# Nanobody design against UPF0102 protein DBX45_01420

The target is the UPF0102 protein DBX45_01420 from an Oscillospiraceae bacterium.

Target sequence: MKDKAAEFITPEEQAKHKRAVGADGETAACELLGKKGYEITARNYRAGRGEIDIIARSERHIVFVEVKTRTAGTLIQGAAAVDRGKRRSIIACARQYLDTHQLDLYPRFDVIEVYTQDGSVIEINHIENAFDGRGRPTV

Starting nanobody: QVQLVESGGGLVQAGGSLRLSCAASGFTVSTNSMYWYRQAPGKEREWVAAILIVLSSIEYADSVKGRFTISRDNAKNTVYLQMNSLKPEDTAVYYCYVILNGSYWGQGTQVTVSA

Predicted starting complex, target first:
């Protein structure tokens, strides 16, 4: 097997890139979504007093993503980590996005949990459809 | 302006090899995650390979692992996909992809693998 990564990124250069970029949970979430075939339509979208970390689309869905970055070993799990007020803020912001974009896509609200240790991402958990358009958790 | 231009596609016999290129402009390939996707007729676009910066890894879809190699040439601002041991099921349009302030796709290059 040929390892072409070494021709363009040395182990030392790779370590420097990790330190320079840091454990950027939103970028890691974008990388995961891209790998899954989503197209990122916006990052850090702001409308009114709300903000949505990532907006992505697939063939059928327009997906509003909240990114939660945690140090490994944290006991917080699932959509319960996005409190009710935050869910309402995301939904309100998403409605403004939909009002200003003519889309024939089904809305979905996801949470991506990014776990870090010593400046590196060690695990990512993608929770599809974490809450509905009324803010009710679905899991 | 961000642009991705794929090249190197063509007709090749099963068991053969082909190298795809993706020339990038408007951003630097050395500091951004880069992806290859493919789409066969009547099928959804599927991920093939990636160089991931934050996750610090090079990843492949199971169907191509061991046969395909993604690489890049920073001086030419170009990403490559070396495809070896090609099979008829690898026939598809191959796309280069990057996530910056949004998603950017190249025009695609056709790869056809004959039995």
């Amino acid at each position: 097997m040929k390892d072409k990564a070494a021709e363009f990124i040395t182990p030392e250069e790779q370590a420097k890139h990790k330190r320079a970029v840091g454990a950027d949970g939103e970028t890691a979430a974008c990388e995961l979504l891209g790998k899954k075939g989503y197209e990122i339509t916006a990052r850090n979208y702001r409308a009114g007093r709300g903000e949505i970390d990532i907006i992505a689309r697939s063939e059928r869905h327009i997906v509003f993503v909240e990114v939660k970055t945690r140090t490994a070993g944290t006991l917080i799990q699932g959509a319960a980590a996005v409190d009710r007020g935050k869910r309402r803020s995301i939904i309100a912001c998403a409605r403004q996005y939909l009002d200003t974009h003519q889309l024939d896509l089904y809305p979905r609200f996801d949470v991506i949990e990014v776990y870090t240790q010593d400046g590196s991402v060690i695990e990512i958990n993608h929770i599809e459809n974490a809450f509905d358009g009324r803010g009710r958790p679905t899991v | 302006q961000v642009q991705l231009v794929e090249s190197g596609g063509g007709l090749v016999q099963a068991g053969g090899s082909l190298r795809l290129s993706c020339a990038a402009s408007g951003f630097t390939v050395s500091t951004n995650s880069m992806y290859w996707y493919r789409q066969a007729p009547g099928k959804e676009r599927e991920w093939v390979a990636a160089i991931l910066i934050v996750l610090s890894s090079i990843e492949y879809a199971d169907s191509v692992k061991g046969r395909f190699t993604i690489s890049r040439d920073n001086a030419k601002n170009t990403v490559y996909l070396q495809m070896n041991s090609l099979k008829p099921e690898d026939t598809a349009v191959y796309y280069c992809y990057v996530i910056l302030n949004g998603s950017y796709w190249g025009q695609g290059t056709q790869v056809t693998v004959s039995a």

The site centres on a target helix that includes Thr27 to Lys36, a short loop, and a strand that includes Glu39 to Arg43. The target's Val21 and Val121 also belong to it.

All structures are computed rather than measured, as are the outcomes, which come from comparing predicted interfaces. Numbering is sequential along each chain and follows no antibody scheme. Each variant is built on and compared with the best design so far, called the reference. The first reference is the starting nanobody, which has no reliable placement on the target.

## 1. Ser33Pro+Ser57His

These swaps replace serines in CDR1 and CDR2, neither of which has contacts that can be assigned. The modelled interface improves, and the variant becomes the reference.

Pro33 rests against the target's Glu31, while His57 finds no consistent partner. Proline restricts the backbone and may help shape the surface facing the helix, but the two swaps are not tested separately.

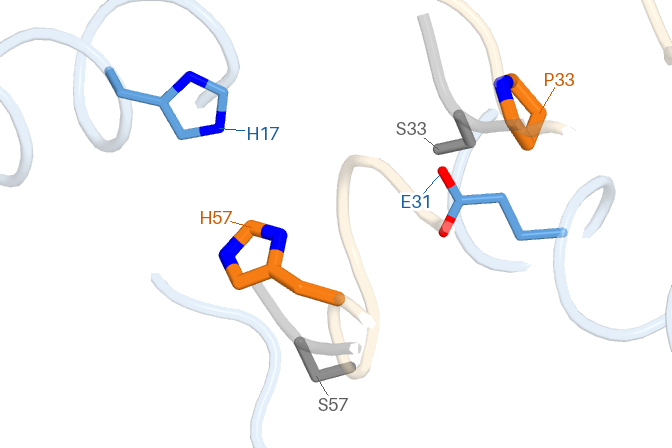
Ser33Pro+Ser57His, with old side chains in gray, new ones in orange, and the target's His17 and Glu31 in blue. Here and below, any dashes link polar atoms that lie close in one sampled model; a bond that most other predictions lack is treated as absent in the text.

## 2. Leu52Phe+Ile53Leu

In CDR2, Leu52 lies against the target's Glu31, and the backbone of Ile53 hydrogen-bonds to the same glutamate. With both replaced, the modelled interface deteriorates sharply.

The nanobody loses its defined placement. Leucine branches farther from the backbone than isoleucine, which could alter the loop's shape, although the added ring at position 52 may also play a part in this combination.

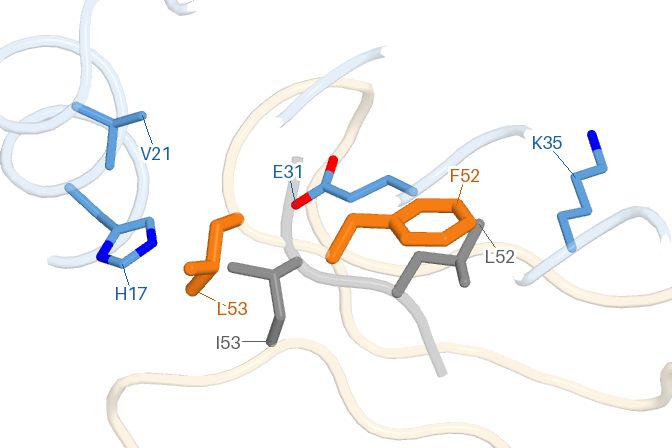
Leu52Phe+Ile53Leu, with the target's His17, Val21, Glu31 and Lys35.

## 3. Ile53Arg+Val54Ile

Both old CDR2 residues bond to the target's Glu31 through their backbones, and Val54 also touches target Thr27, Ala28, Glu31 and Val121. The result is a large deterioration of the modelled interface.

No dependable pose emerges. A long, charged arginine or the extra carbon of isoleucine may disturb a loop that sits close against the helix.

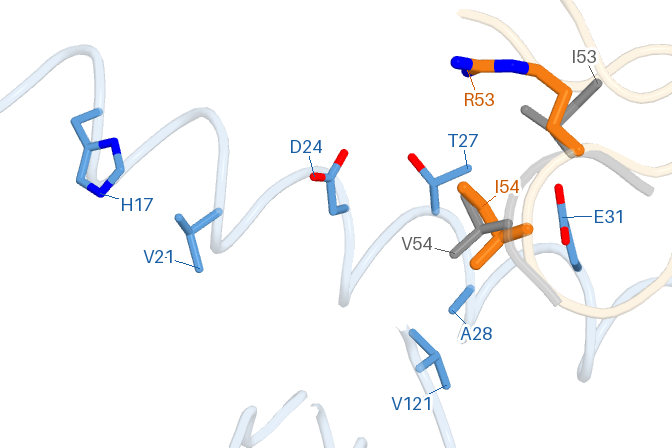
Ile53Arg+Val54Ile, with target residues including Val21, Thr27, Ala28, Glu31 and Val121.

## 4. Leu52Phe+Ser56Pro+Gly102Val

Leu52 contacts the target's Glu31, Ser56 has no regular partner, and Gly102 in CDR3 only grazes target Ile40. The modelled interface improves greatly, and all three swaps carry forward.

Phe52 spans target Glu31 and Lys35, and Val102 meets target Thr41. Pro56 makes no lasting contact, and the binder's Val54 stops packing against Glu31 while keeping its hydrogen bond. The ring plausibly covers the hydrocarbon stems of the two charged residues, while valine adds surface that glycine lacks. Since Phe52 is accommodated here, Ile53Leu becomes the likelier problem in variant 2.

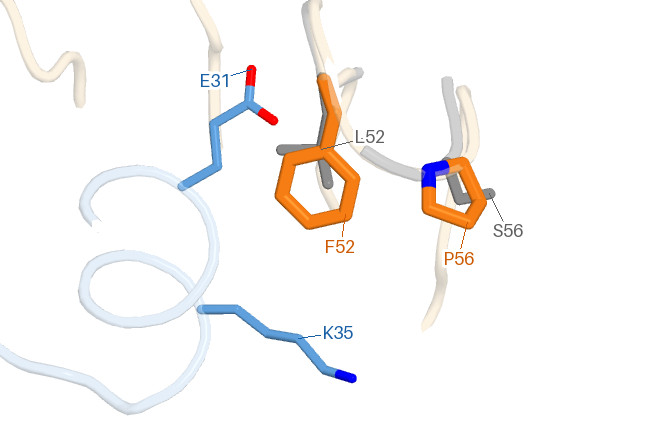
Leu52Phe+Ser56Pro, with the target's Glu31 and Lys35.

## 5. Ile99Phe+Val102Leu+Ser103Lys

In CDR3, Ile99 sits against target Cys30 and Ile40, and Val102 against target Thr41. Ser103 touches target Glu39 and bonds to the backbone of target Ile40 through both its own backbone and its hydroxyl. These swaps make the modelled interface deteriorate severely.

The variant cannot be placed with confidence. Each new side chain is larger, so crowding along the strand is possible, and lysine also gives up the serine hydroxyl.

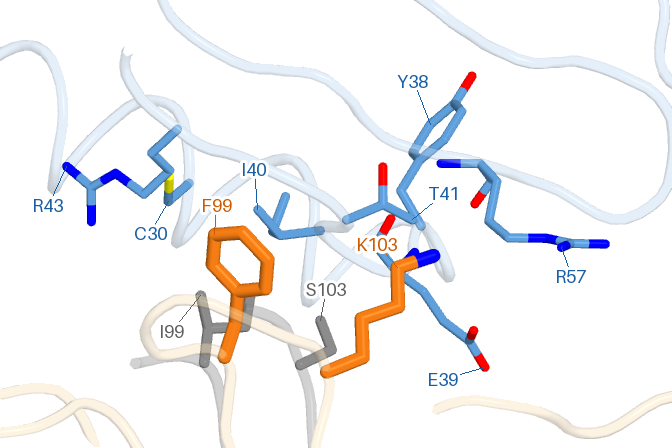
Ile99Phe+Ser103Lys laid onto the earlier design's pose, with target residues including Cys30, Glu39, Ile40 and Thr41.

## 6. Thr31Ser+Leu100Asn

The binder's Thr31 in CDR1 has no stable contact, and Leu100 in CDR3 just brushes the target's Arg43. Here the modelled interface improves, giving a new reference.

Neither Ser31 nor Asn100 engages the target consistently, so the contacts do not explain the gain.

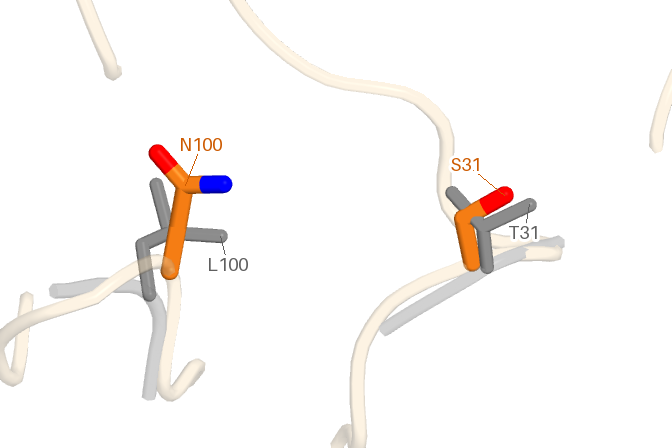
Thr31Ser+Leu100Asn, with the old binder laid onto the new pose and no target residue near enough to draw.

## 7. Val54Thr+Leu55Tyr+Tyr97Arg

Val54 covers target Thr27 and Ala28, while Leu55 nestles among target Ala28, Glu31, Leu32 and Val121. Both bond to Glu31 through their backbones. Tyr97 in CDR3 lies over target Gly34 and bonds to the backbone of target Tyr38. The modelled interface deteriorates heavily.

The pose becomes uncertain, and any of the swaps could be responsible. Threonine brings polarity to a largely nonpolar patch, tyrosine needs more room than leucine, and arginine replaces an aromatic ring with a flexible, charged chain.

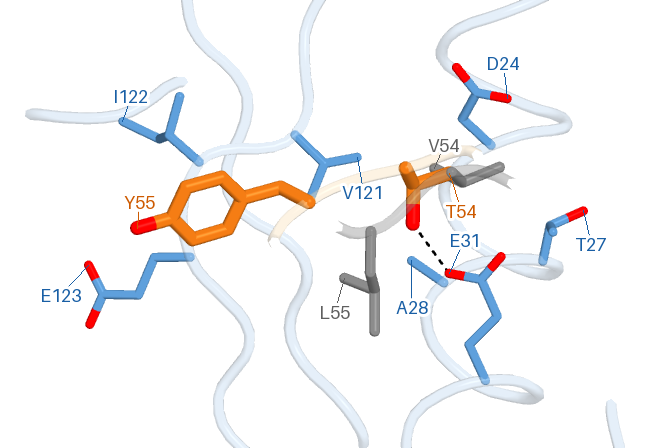
Val54Thr+Leu55Tyr, with target residues including Thr27, Ala28, Glu31 and Val121.

## 8. Phe52Leu+Glu59Leu+Ser103Glu

Phe52 covers target Glu31 and Lys35, Glu59 in CDR2 forms a salt bridge with that lysine, and Ser103 bonds to target Ile40 beside Glu39. A steep deterioration of the modelled interface follows.

There is no trustworthy pose to inspect. Leucine at position 59 cannot form the salt bridge, and a glutamate at 103 may be repelled by target Glu39. Losing the ring at 52 may add to the cost.

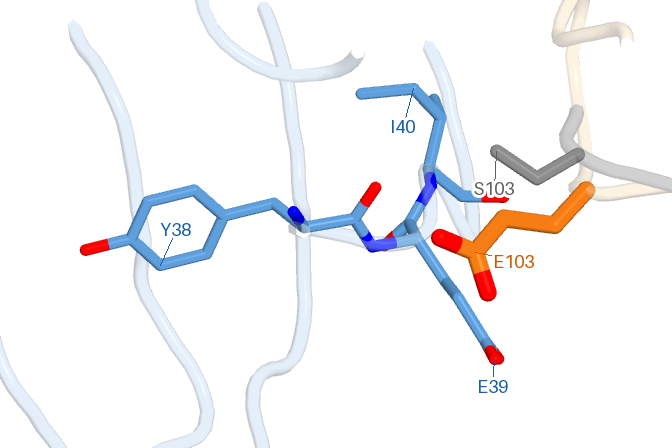
Ser103Glu laid onto the earlier design's pose, with the target's Tyr38, Glu39 and Ile40.

## 9. Phe52His+Tyr97Phe+Ser103Gln

Phe52 rests on target Glu31 and Lys35, while the hydroxyls of Tyr97 and Ser103 reach the target backbone at Tyr38 and Ile40. The modelled interface deteriorates markedly.

The nanobody has no settled position. Removing both hydroxyls may weaken its predicted hold on the loop and strand, and histidine offers a smaller, more polar ring than phenylalanine. These effects cannot be separated.

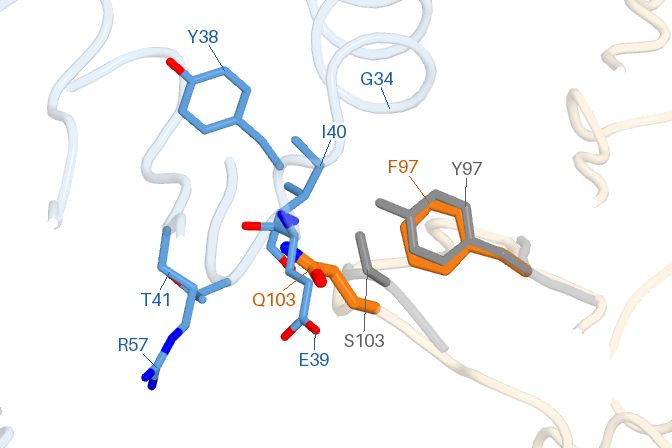
Tyr97Phe+Ser103Gln laid onto the earlier design's pose, with target residues including Gly34, Tyr38, Glu39 and Ile40.

## 10. Phe52Ser+His57Asn

Of these CDR2 residues, only Phe52 has regular partners, the target's Glu31 and Lys35. Replacing the pair makes the modelled interface deteriorate greatly.

No reliable placement remains. The loss of the phenyl ring is the likelier cause, since serine offers little packing surface, but an indirect effect of Asn57 is not excluded.

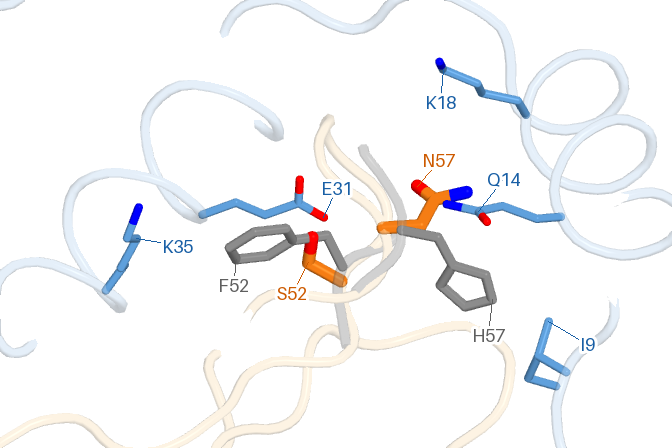
Phe52Ser+His57Asn laid onto the earlier design's pose, with target residues including Glu31 and Lys35.

## 11. Phe52Leu+Val102Gly

Both positions return to their starting residues. In the reference, Phe52 touches target Glu31 and Lys35, and Val102 touches target Ile40 and Thr41. The modelled interface deteriorates by a wide margin.

Leu52 reaches only Glu31, Gly102 scarcely meets Ile40, and the binder's framework Trp105 loses its packing against target Glu39. Pro56 is still present, so the gain in variant 4 probably owes much to Phe52, Val102 or both.

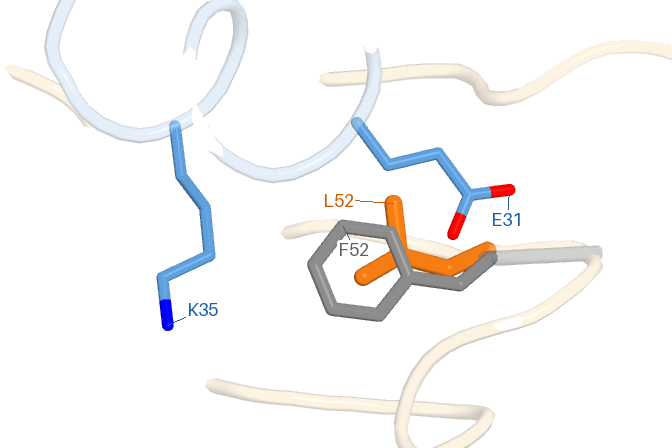
Phe52Leu, with the target's Glu31 and Lys35.

## 12. Asn101Asp+Ser103Asp

Asn101 in CDR3 makes only glancing contact with target Ile40 and Arg43, whereas Ser103 bonds to Ile40 and lies against target Glu39. For the modelled interface, the outcome is a large deterioration.

The pose is no longer well defined. Added negative charge near Glu39 may be unfavorable despite the nearby arginine, and a charged aspartate side chain cannot donate a hydrogen bond as serine can.

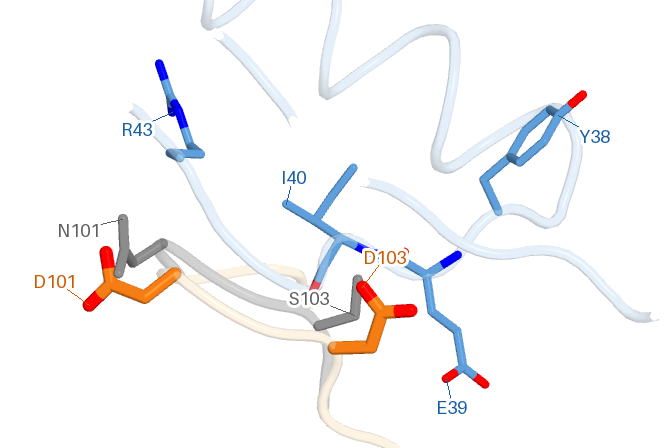
Asn101Asp+Ser103Asp laid onto the earlier design's pose, with the target's Tyr38, Glu39, Ile40 and Arg43.

## 13. Pro33Arg+Val54Ile+Leu55Val

Pro33 touches the target's Glu31. Val54 and Leu55 bond to that glutamate and together cover target Thr27, Ala28, Leu32 and Val121. The modelled interface deteriorates strongly.

The variant lacks a convincing pose. Arginine may not fit where proline sits, and the CDR2 swaps change shape even though they stay hydrophobic. Val54Ile also appears in variant 3, but neither variant isolates it.

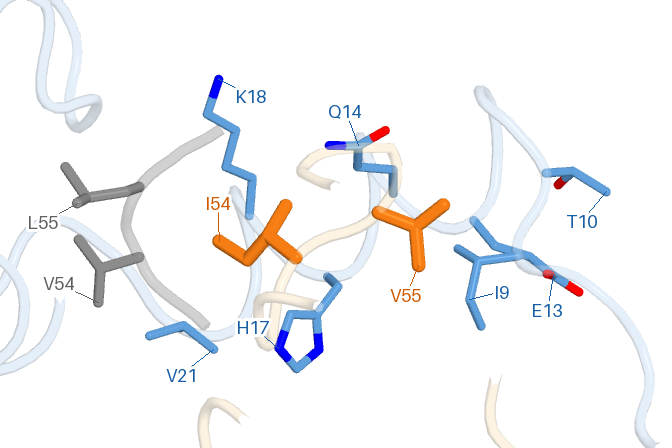
Val54Ile+Leu55Val laid onto the earlier design's pose, with target residues including Gln14, His17, Lys18 and Val21.

## 14. Phe52Ile+Pro56Glu

Phe52 lies across target Glu31 and Lys35, and Pro56 has no persistent contact. After these swaps, the modelled interface deteriorates substantially.

The nanobody shifts, Ile52 only skims Glu31, and the binder's framework Tyr37 loses its hydrogen bond to the backbone of target Lys35. Isoleucine probably cannot match the ring's reach, and removing proline may also loosen CDR2.

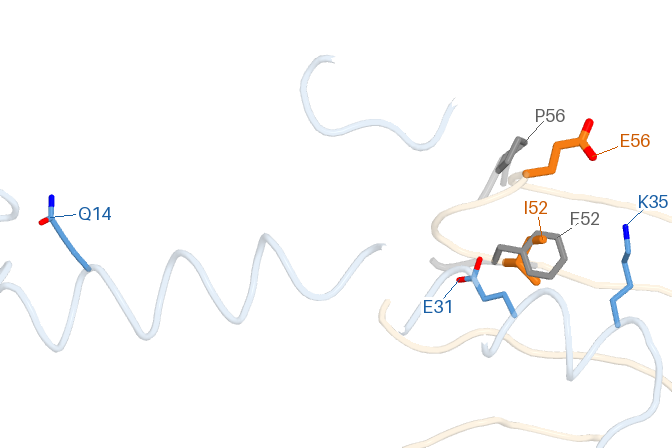
Phe52Ile+Pro56Glu, with the target's Gln14, Glu31 and Lys35.

## 15. Pro56Arg+Ile58Leu+Ser103Phe

Pro56 and Ile58 in CDR2 have no consistent target partners, while Ser103 touches target Glu39 and bonds to target Ile40. The modelled interface deteriorates sharply.

Phe103 keeps the Glu39 contact and the backbone pairing with Ile40, but the side-chain hydrogen bond is gone. Packing is also lost between binder Ile99 and target Cys30, binder Val102 and target Ile40, and binder Trp105 and target Glu39. This pattern suggests that the ring displaces its neighbors from the target, though the CDR2 swaps may contribute.

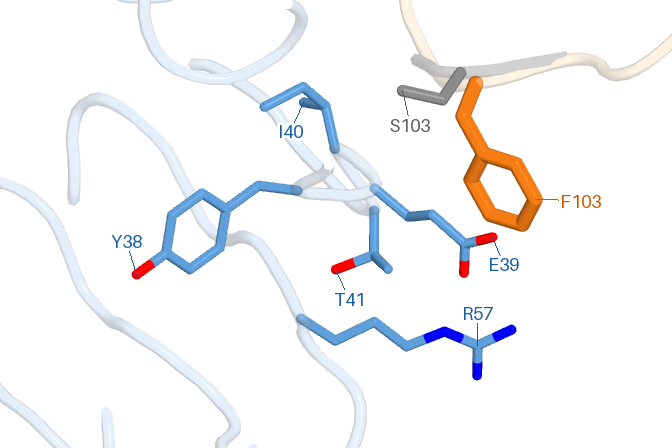
Ser103Phe, with target residues including Tyr38, Glu39, Ile40 and Thr41.

## The resulting design

The best design is variant 6, which carries Thr31Ser+Ser33Pro+Leu52Phe+Ser56Pro+Ser57His+Leu100Asn+Gly102Val. Its modelled interface improves greatly on the start and is predicted with confidence.

Final sequence: QVQLVESGGGLVQAGGSLRLSCAASGFTVSSNPMYWYRQAPGKEREWVAAIFIVLPHIEYADSVKGRFTISRDNAKNTVYLQMNSLKPEDTAVYYCYVINNVSYWGQGTQVTVSA

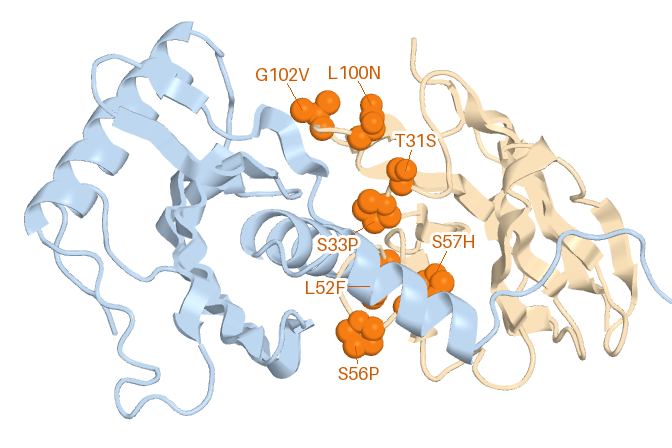
The whole final complex, with the target in pale blue, the binder in pale orange, and side chains that differ from the start as orange spheres.

## What this target wants from a binder

Along the helix, the predictions favor phenylalanine at binder position 52, covering target Glu31 and Lys35, with compact Pro33 also against the glutamate. They favor keeping the binder's hydrophobic Ile53, Val54 and Leu55, whose backbones bond to Glu31, and its acidic Glu59 opposite Lys35. The binder's Tyr35, Tyr37 and Tyr97 bond to the target backbone, and its Trp47 lies against Lys35, although of these only Tyr97 is ever swapped.

Along the strand, the predictions favor moderately sized hydrophobic residues in CDR3: Ile99 against target Cys30 and Ile40, and Val102 against target Ile40 and Thr41. Binder position 103 appears to need a small side chain with a hydroxyl for the Ile40 backbone, while the binder's Trp105 engages target Glu39.

The predictions argue against smaller or polar residues at binder position 52, reshaping positions 53 to 55, bulk or charge at 103, and removing hydroxyls that reach the target backbone. Every variant combines swaps, so each of these preferences is an inference.